Mutating a minibinder against a PPC domain-containing protein

A lysine on one strand of the target, a PPC domain-containing protein, hydrogen-bonded to the backbone of a 64-residue minibinder along its first loop. All structures and binding effects described here were computed, and none was measured.

Target sequence: MVTGMFSLGRTYLFRVPEGEELLTYIKNFCKKEGIETAIINGIGTLKNPKIGYFLEEKKEYKVIPLKGSYELISLIGNVSLKDGEPFVHAHVSLGNEEGIVFGGHLVEGEVFVAEIFLQELKGEKIERKPTKYGLALWEELKL

Starting binder sequence: QTLAEAAIRVLSGPDSLLGEDGAKNQVKSALERSKKTGESLEALIEETMTRDQRKRLKAELAAQ

This is the structural model for those sequences.
Amino acid sequence: MVTGMFSLGRTYLFRVPEGEELLTYIKNFCKKEGIETAIINGIGTLKNPKIGYFLEEKKEYKVIPLKGSYELISLIGNVSLKDGEPFVHAHVSLGNEEGIVFGGHLVEGEVFVAEIFLQELKGEKIERKPTKYGLALWEELKL
Amino acid sequence: QTLAEAAIRVLSGPDSLLGEDGAKNQVKSALERSKKTGESLEALIEETMTRDQRKRLKAELAAQ
């Protein structure tokens, strides 16, 4: 199913300051710039991140707090609307000091450093709506 | 409960990938764990929240 068709909008490369919560910062950046739809990626270092794994049968997230400092090897995600506000949906790979990698849905992470690429997508708004799966998902594009 | 209702609103709000049913399931699981282990319901709920969501939860509870 096709959710939307887009042209490229504005392109940003920015650093998130130390102490910020990563997803909140990106959300607020999008609000300030009027960005409703985007793709994002990033690298950096996060402190005390929380990741999630969606338990399909229970229709809920198992949340795993990771104490300490982790290399943000990859952040891959998108921005779309939920309840009229930008919502940042990101998955991460996080490396500890021994190089062991943990991954999942990013719930939150305090930034030591984070360098974010954001590509705005111009087109029909994409809104997340509640579904029977327990998640808020995109709907099929109506032409 | 008031705590449970506020948590569902926060967890299903704009800062979460969960829909209302997912938020209800998350809170239900926290309640079951709290009853089984004696852990604080509020602490278990907050474990699954972002910093901003925790702030919103506390603000909603304080307004009651």

That lysine was target K82. The binder loop also lay against target Y61, while helix 2 met target K58 to Y61, and helices 3 and 4 reached target K50, V63, T24 and E108. Each variant was made from the running best, initially the starting design, and compared with it.

The first variant was G13R+T48E. Binder G13 had hydrogen-bonded to target K82 through its backbone, and T48 in helix 3 had packed on target V63. The pair was predicted to weaken binding greatly. No reliable bound structure emerged, so neither mutation could be singled out, although lost loop flexibility and a charge beside valine were both plausible costs.

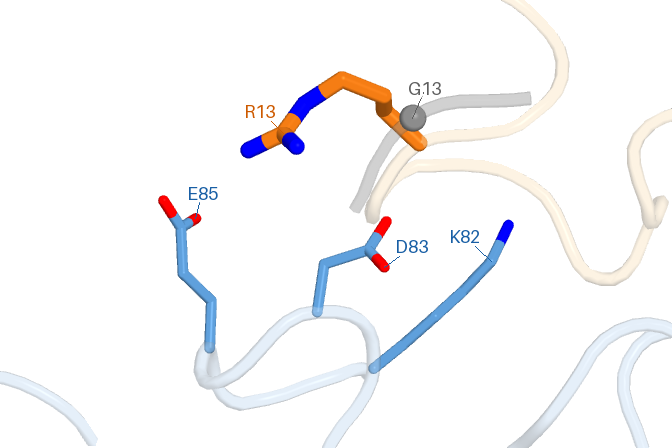
G13R near target K82, D83 and E85, with the old side chain gray, the new one orange and target residues blue. Each close-up shows one of several predicted models, with close polar atoms joined by dashes; a bond that most other predictions lack is treated as absent in the text.

D15I+L17P altered the first loop. D15 had formed a salt bridge with target K27 while lying near the like-charged E85. L17 had rested on target Y61, F87, H89, H105, R128 and L135, with a backbone hydrogen bond to A136. This combination was predicted to impair binding, and its placement on the target was uncertain. Isoleucine cannot form a salt bridge and proline lacks a backbone NH, so either might have been responsible.

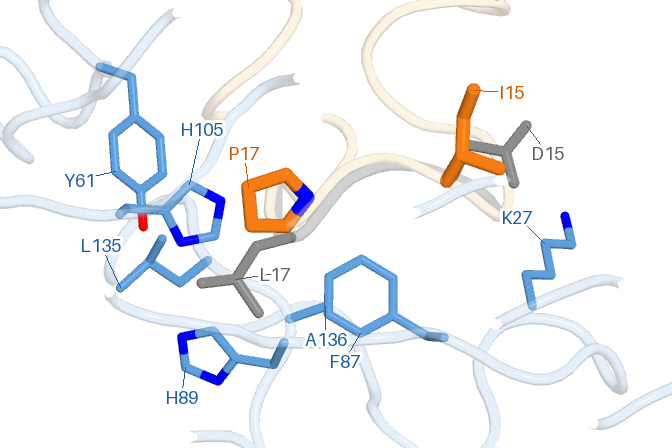
L17P and D15I with target K27, Y61, F87, H89, H105, L135 and A136.

E46I replaced a helix 3 glutamate that only grazed target K50. Predicted binding was essentially unchanged, and the starting design was retained. Isoleucine was just as marginal a contact, suggesting that this side chain contributed little.

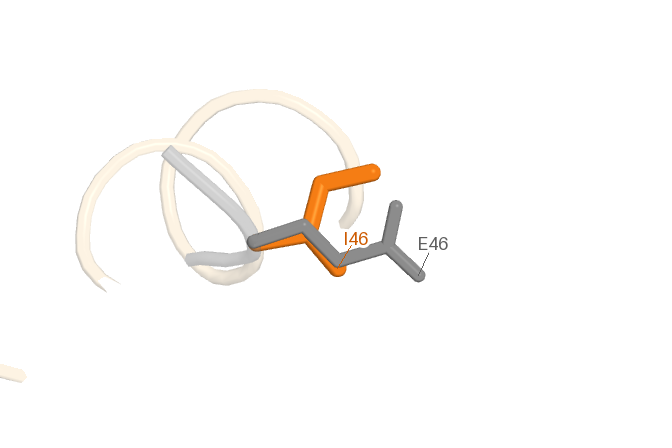
E46I, with no target residue close enough to be drawn.

In Q26N+T50S, the helix 2 glutamine had hydrogen-bonded to the backbone of target Y61, and the loop threonine had packed on target V107. Together the mutations were predicted to strengthen binding greatly, and this variant became the running best. N26 kept the hydrogen bond and added packing on target E60, while S50 stayed on V107. Elsewhere, the backbone of binder E46 bonded to target K50, and binder R51 met target E21. The smaller side chains may have allowed closer seating, but their contributions were not separated.

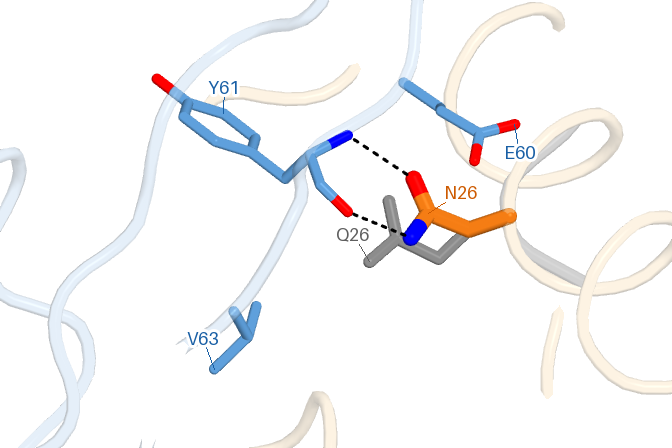
Q26N with target E60, Y61 and V63.

T48M exchanged the threonine lying on target V63. It was predicted to improve binding and was carried forward. Methionine touched the same valine, and its longer, flexible, nonpolar side chain probably suited that hydrophobic contact better.

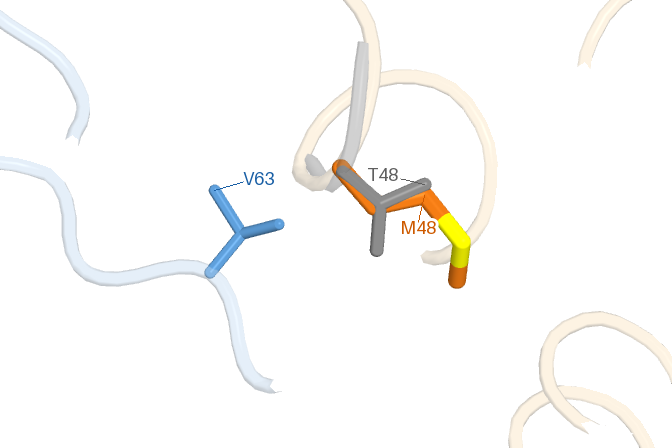
T48M beside target V63.

N26R changed the asparagine that packed on target E60 and bonded to the Y61 backbone. The result was predicted to impair binding severely. Arginine kept both interactions and added a salt bridge with E60, so the contacts did not explain the loss. Its length may have been hard to accommodate.

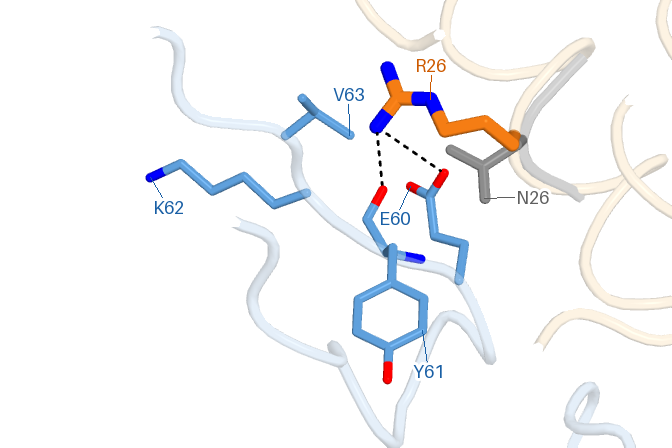
N26R with target E60, Y61, K62 and V63.

L17D put a carboxylate in place of the loop leucine that rested on target Y61, F87, H89, H105, R128 and L135. This mutation was predicted to strengthen binding and joined the running best. Aspartate touched only Y61 and F87 of that group, but gained a hydrogen bond to Y61 and preserved the backbone bond to A136. Lined partly by tyrosine, histidines and arginine, the site apparently suited a short polar group better than broad hydrophobic packing.

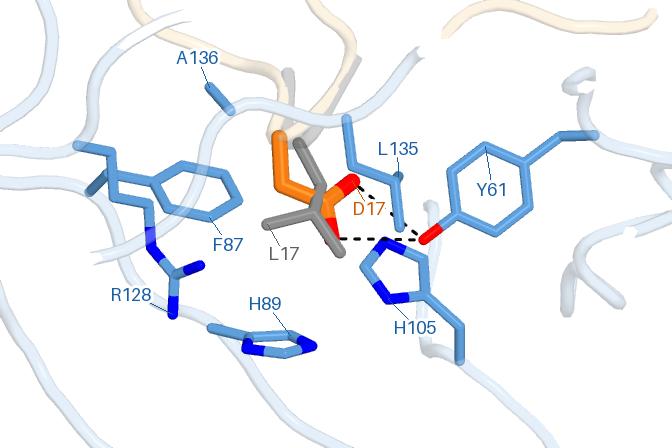
L17D with target Y61, F87, H89, H105, R128, L135 and A136.

P14R+R54H came next. Binder P14 had packed on target E85, and binder R54 in helix 4 had formed a salt bridge with target E108 while near the like-charged K50. The variant was predicted to weaken binding sharply. R14 gained a salt bridge with E85, but H54 made no stable contact. Binder D15 gained packing on target K27, S50 moved from target V107 to E108, R51 left target E21, and D52 lost a salt bridge it had by then formed with K27. Either a less rigid first loop or a loosened helix 4 could have outweighed the new charge pair.

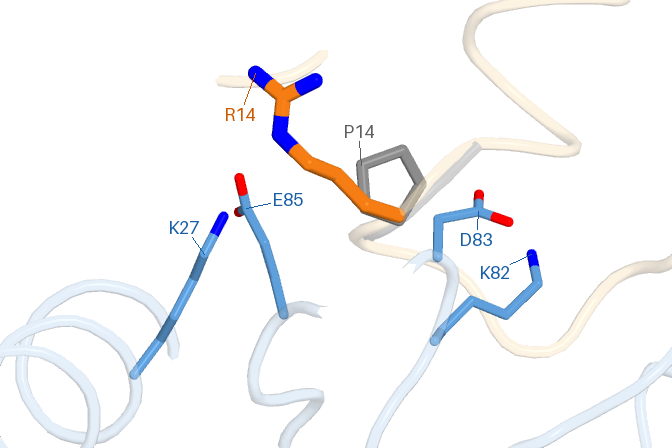
P14R with target K27, K82, D83 and E85.

E47Y replaced a helix 3 residue whose backbone bonded to target K50. It was predicted to leave binding about the same and was not adopted. Tyrosine retained that bond and reached target P65, but the added packing brought no evident benefit.

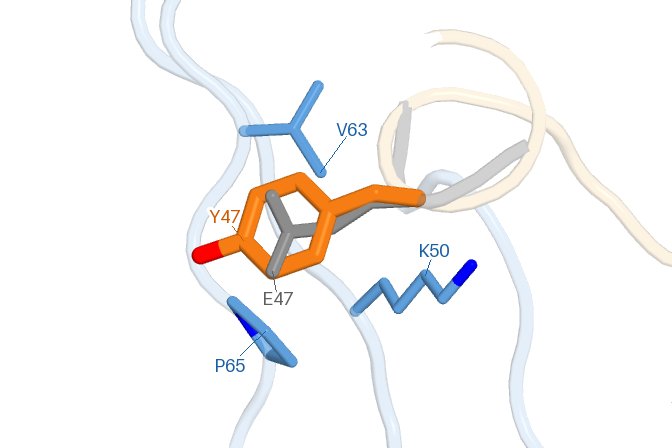
E47Y with target K50, V63 and P65.

S16K lengthened a loop residue that bonded through its backbone to target K82. Binding was predicted to weaken greatly. The backbone bond survived and lysine packed on target Y61, so no lost contact accounted for the result. Extra bulk or positive charge near K82 may have been unfavorable.

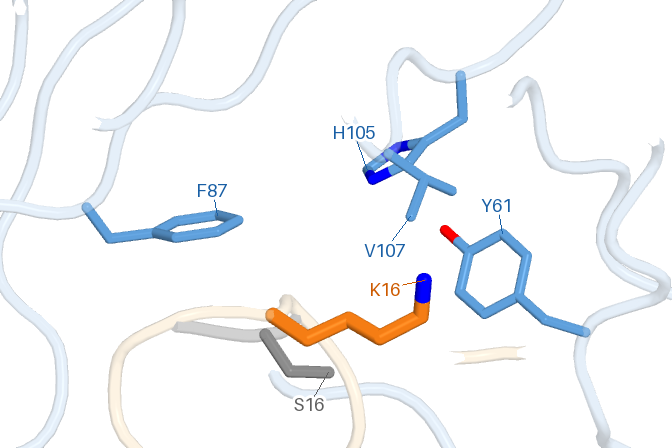
S16K with target Y61, F87, H105 and V107.

G13K gave a side chain to the glycine whose backbone bonded to target K82. This single mutation was predicted to impair binding greatly. The bond remained, but binder D15 moved away from target E85, R56 lost a salt bridge it had formed with E85, and S50 gained contact with target E108. Together with the earlier variant containing G13R, this suggested that the loop needed glycine's conformational freedom or tolerated positive charge poorly.

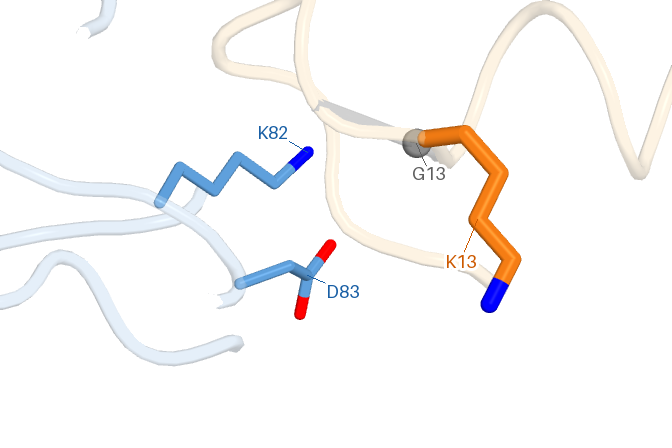
G13K beside target K82 and D83.

L18F+R54K combined two chemically conservative mutations. Binder L18 had packed on target Y61 and bonded through its backbone to K82, while binder R54 had paired with target E108. The two were predicted to weaken binding substantially. F18 added contacts with target E60 and L135, whereas K54 lost the salt bridge and remained near target K50. As with P14R+R54H, binder S50 shifted from V107 to E108, R51 left E21 and D52 lost its bridge to K27. That recurrence hinted that R54 helped position helix 4.

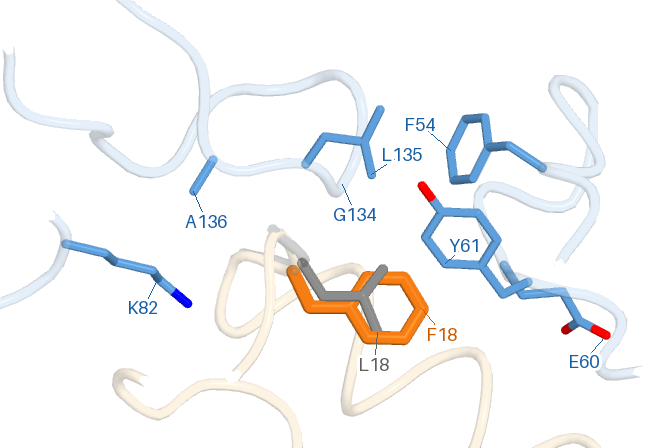
L18F with target F54, E60, Y61, K82, G134, L135 and A136.

L18F was then tested alone, again replacing the leucine on target Y61. It too was predicted to impair binding severely. Phenylalanine kept the backbone bond to K82 and touched target F54, E60, Y61 and L135, so the wider contact may have reflected crowding by a rigid ring. L18F thus sufficed for a large loss, leaving the cost of R54K unresolved.

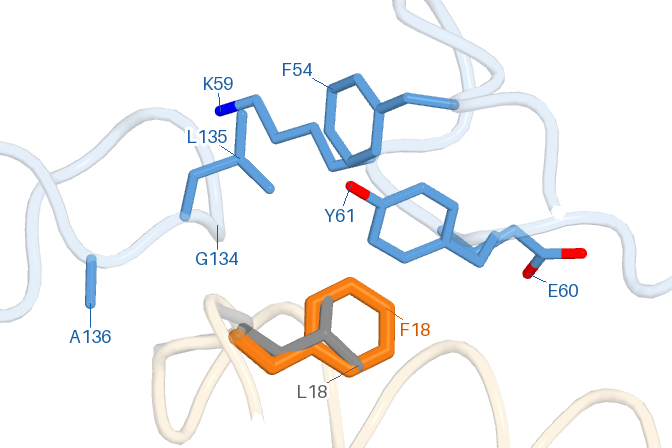
L18F with target F54, K59, E60, Y61, G134, L135 and A136.

N25D altered the helix 2 asparagine that hydrogen-bonded to the backbone of target K58 and K59. Despite the similar shape, it was predicted to weaken binding greatly. Aspartate only brushed K58, K59 and E60. The likely reason was that a carboxylate, unlike an amide, cannot donate hydrogen bonds to backbone carbonyls.

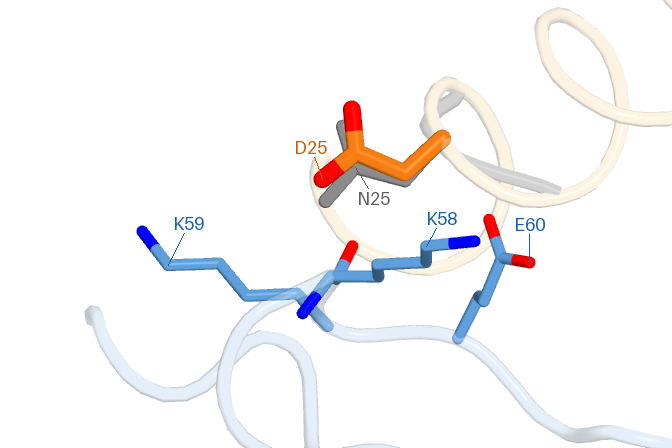
N25D with target K58, K59 and E60.

In D17Y+E47Q, the aspartate had hydrogen-bonded to target Y61 and packed on Y61 and F87, and the glutamate's backbone had bonded to target K50. This variant was predicted to impair binding. Y17 spread over the surface once covered by leucine and reached target L137, but lost the hydrogen bond to Y61, while Q47 kept its backbone bond. Since position 47 had tolerated tyrosine, D17Y was the likelier cause, though it was not tested alone.

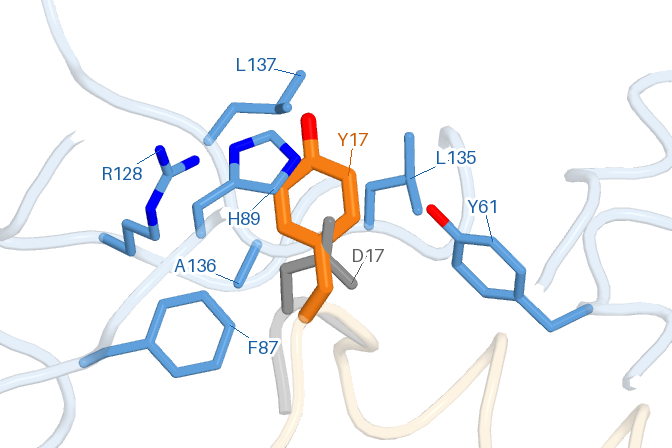
D17Y with target Y61, F87, H89, R128, L135, A136 and L137.

P14A+N26S replaced the proline on target E85 and the asparagine that met target E60 and the Y61 backbone. The pair was predicted to weaken binding. A14 still packed on E85, but S26 made only glancing contact with E60 and Y61. Serine may have been too short for the hydrogen bond, although losing proline's rigidity could also have mattered.

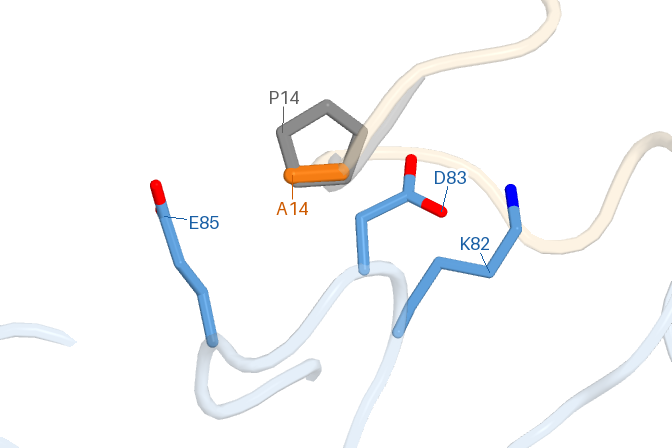
P14A with target K82, D83 and E85.

The best design overall carried L17D+Q26N+T48M+T50S. It was predicted to bind far more strongly than the starting design, with a confidently modelled interface.

Final binder sequence: QTLAEAAIRVLSGPDSDLGEDGAKNNVKSALERSKKTGESLEALIEEMMSRDQRKRLKAELAAQ

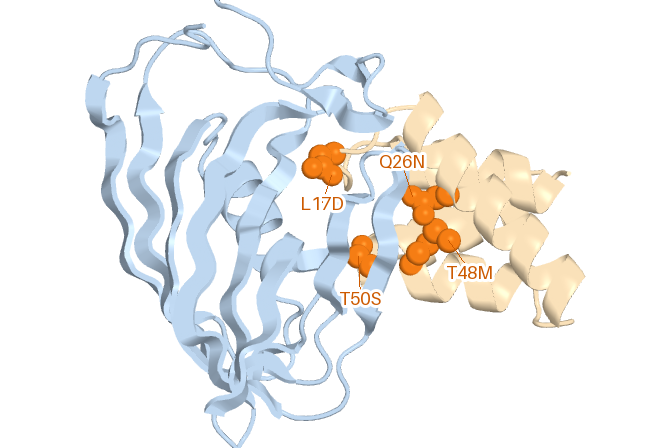
The final complex, with the target pale blue, the binder pale orange and side chains that differ from the start as orange spheres.

For this target, the predictions favored a first loop whose backbone bonded to target K82, G134 and A136, with glycine at binder position 13, serine at 16, aspartate at 17 and leucine at 18. In helix 2, they favored asparagines at 25 and 26, whose amides could bond to the target backbone at K58, K59 and Y61. Methionine at 48 suited target V63, whereas positions 46 and 47 tolerated the single mutations tried. Support for P14, S50 and the R54 salt bridge to target E108 came only from paired mutations. The predictions argued against long cationic side chains at 13, 16 and 26, an aromatic ring at 18 and a carboxylate at 25. Added contacts, even salt bridges, did not reliably improve predicted binding.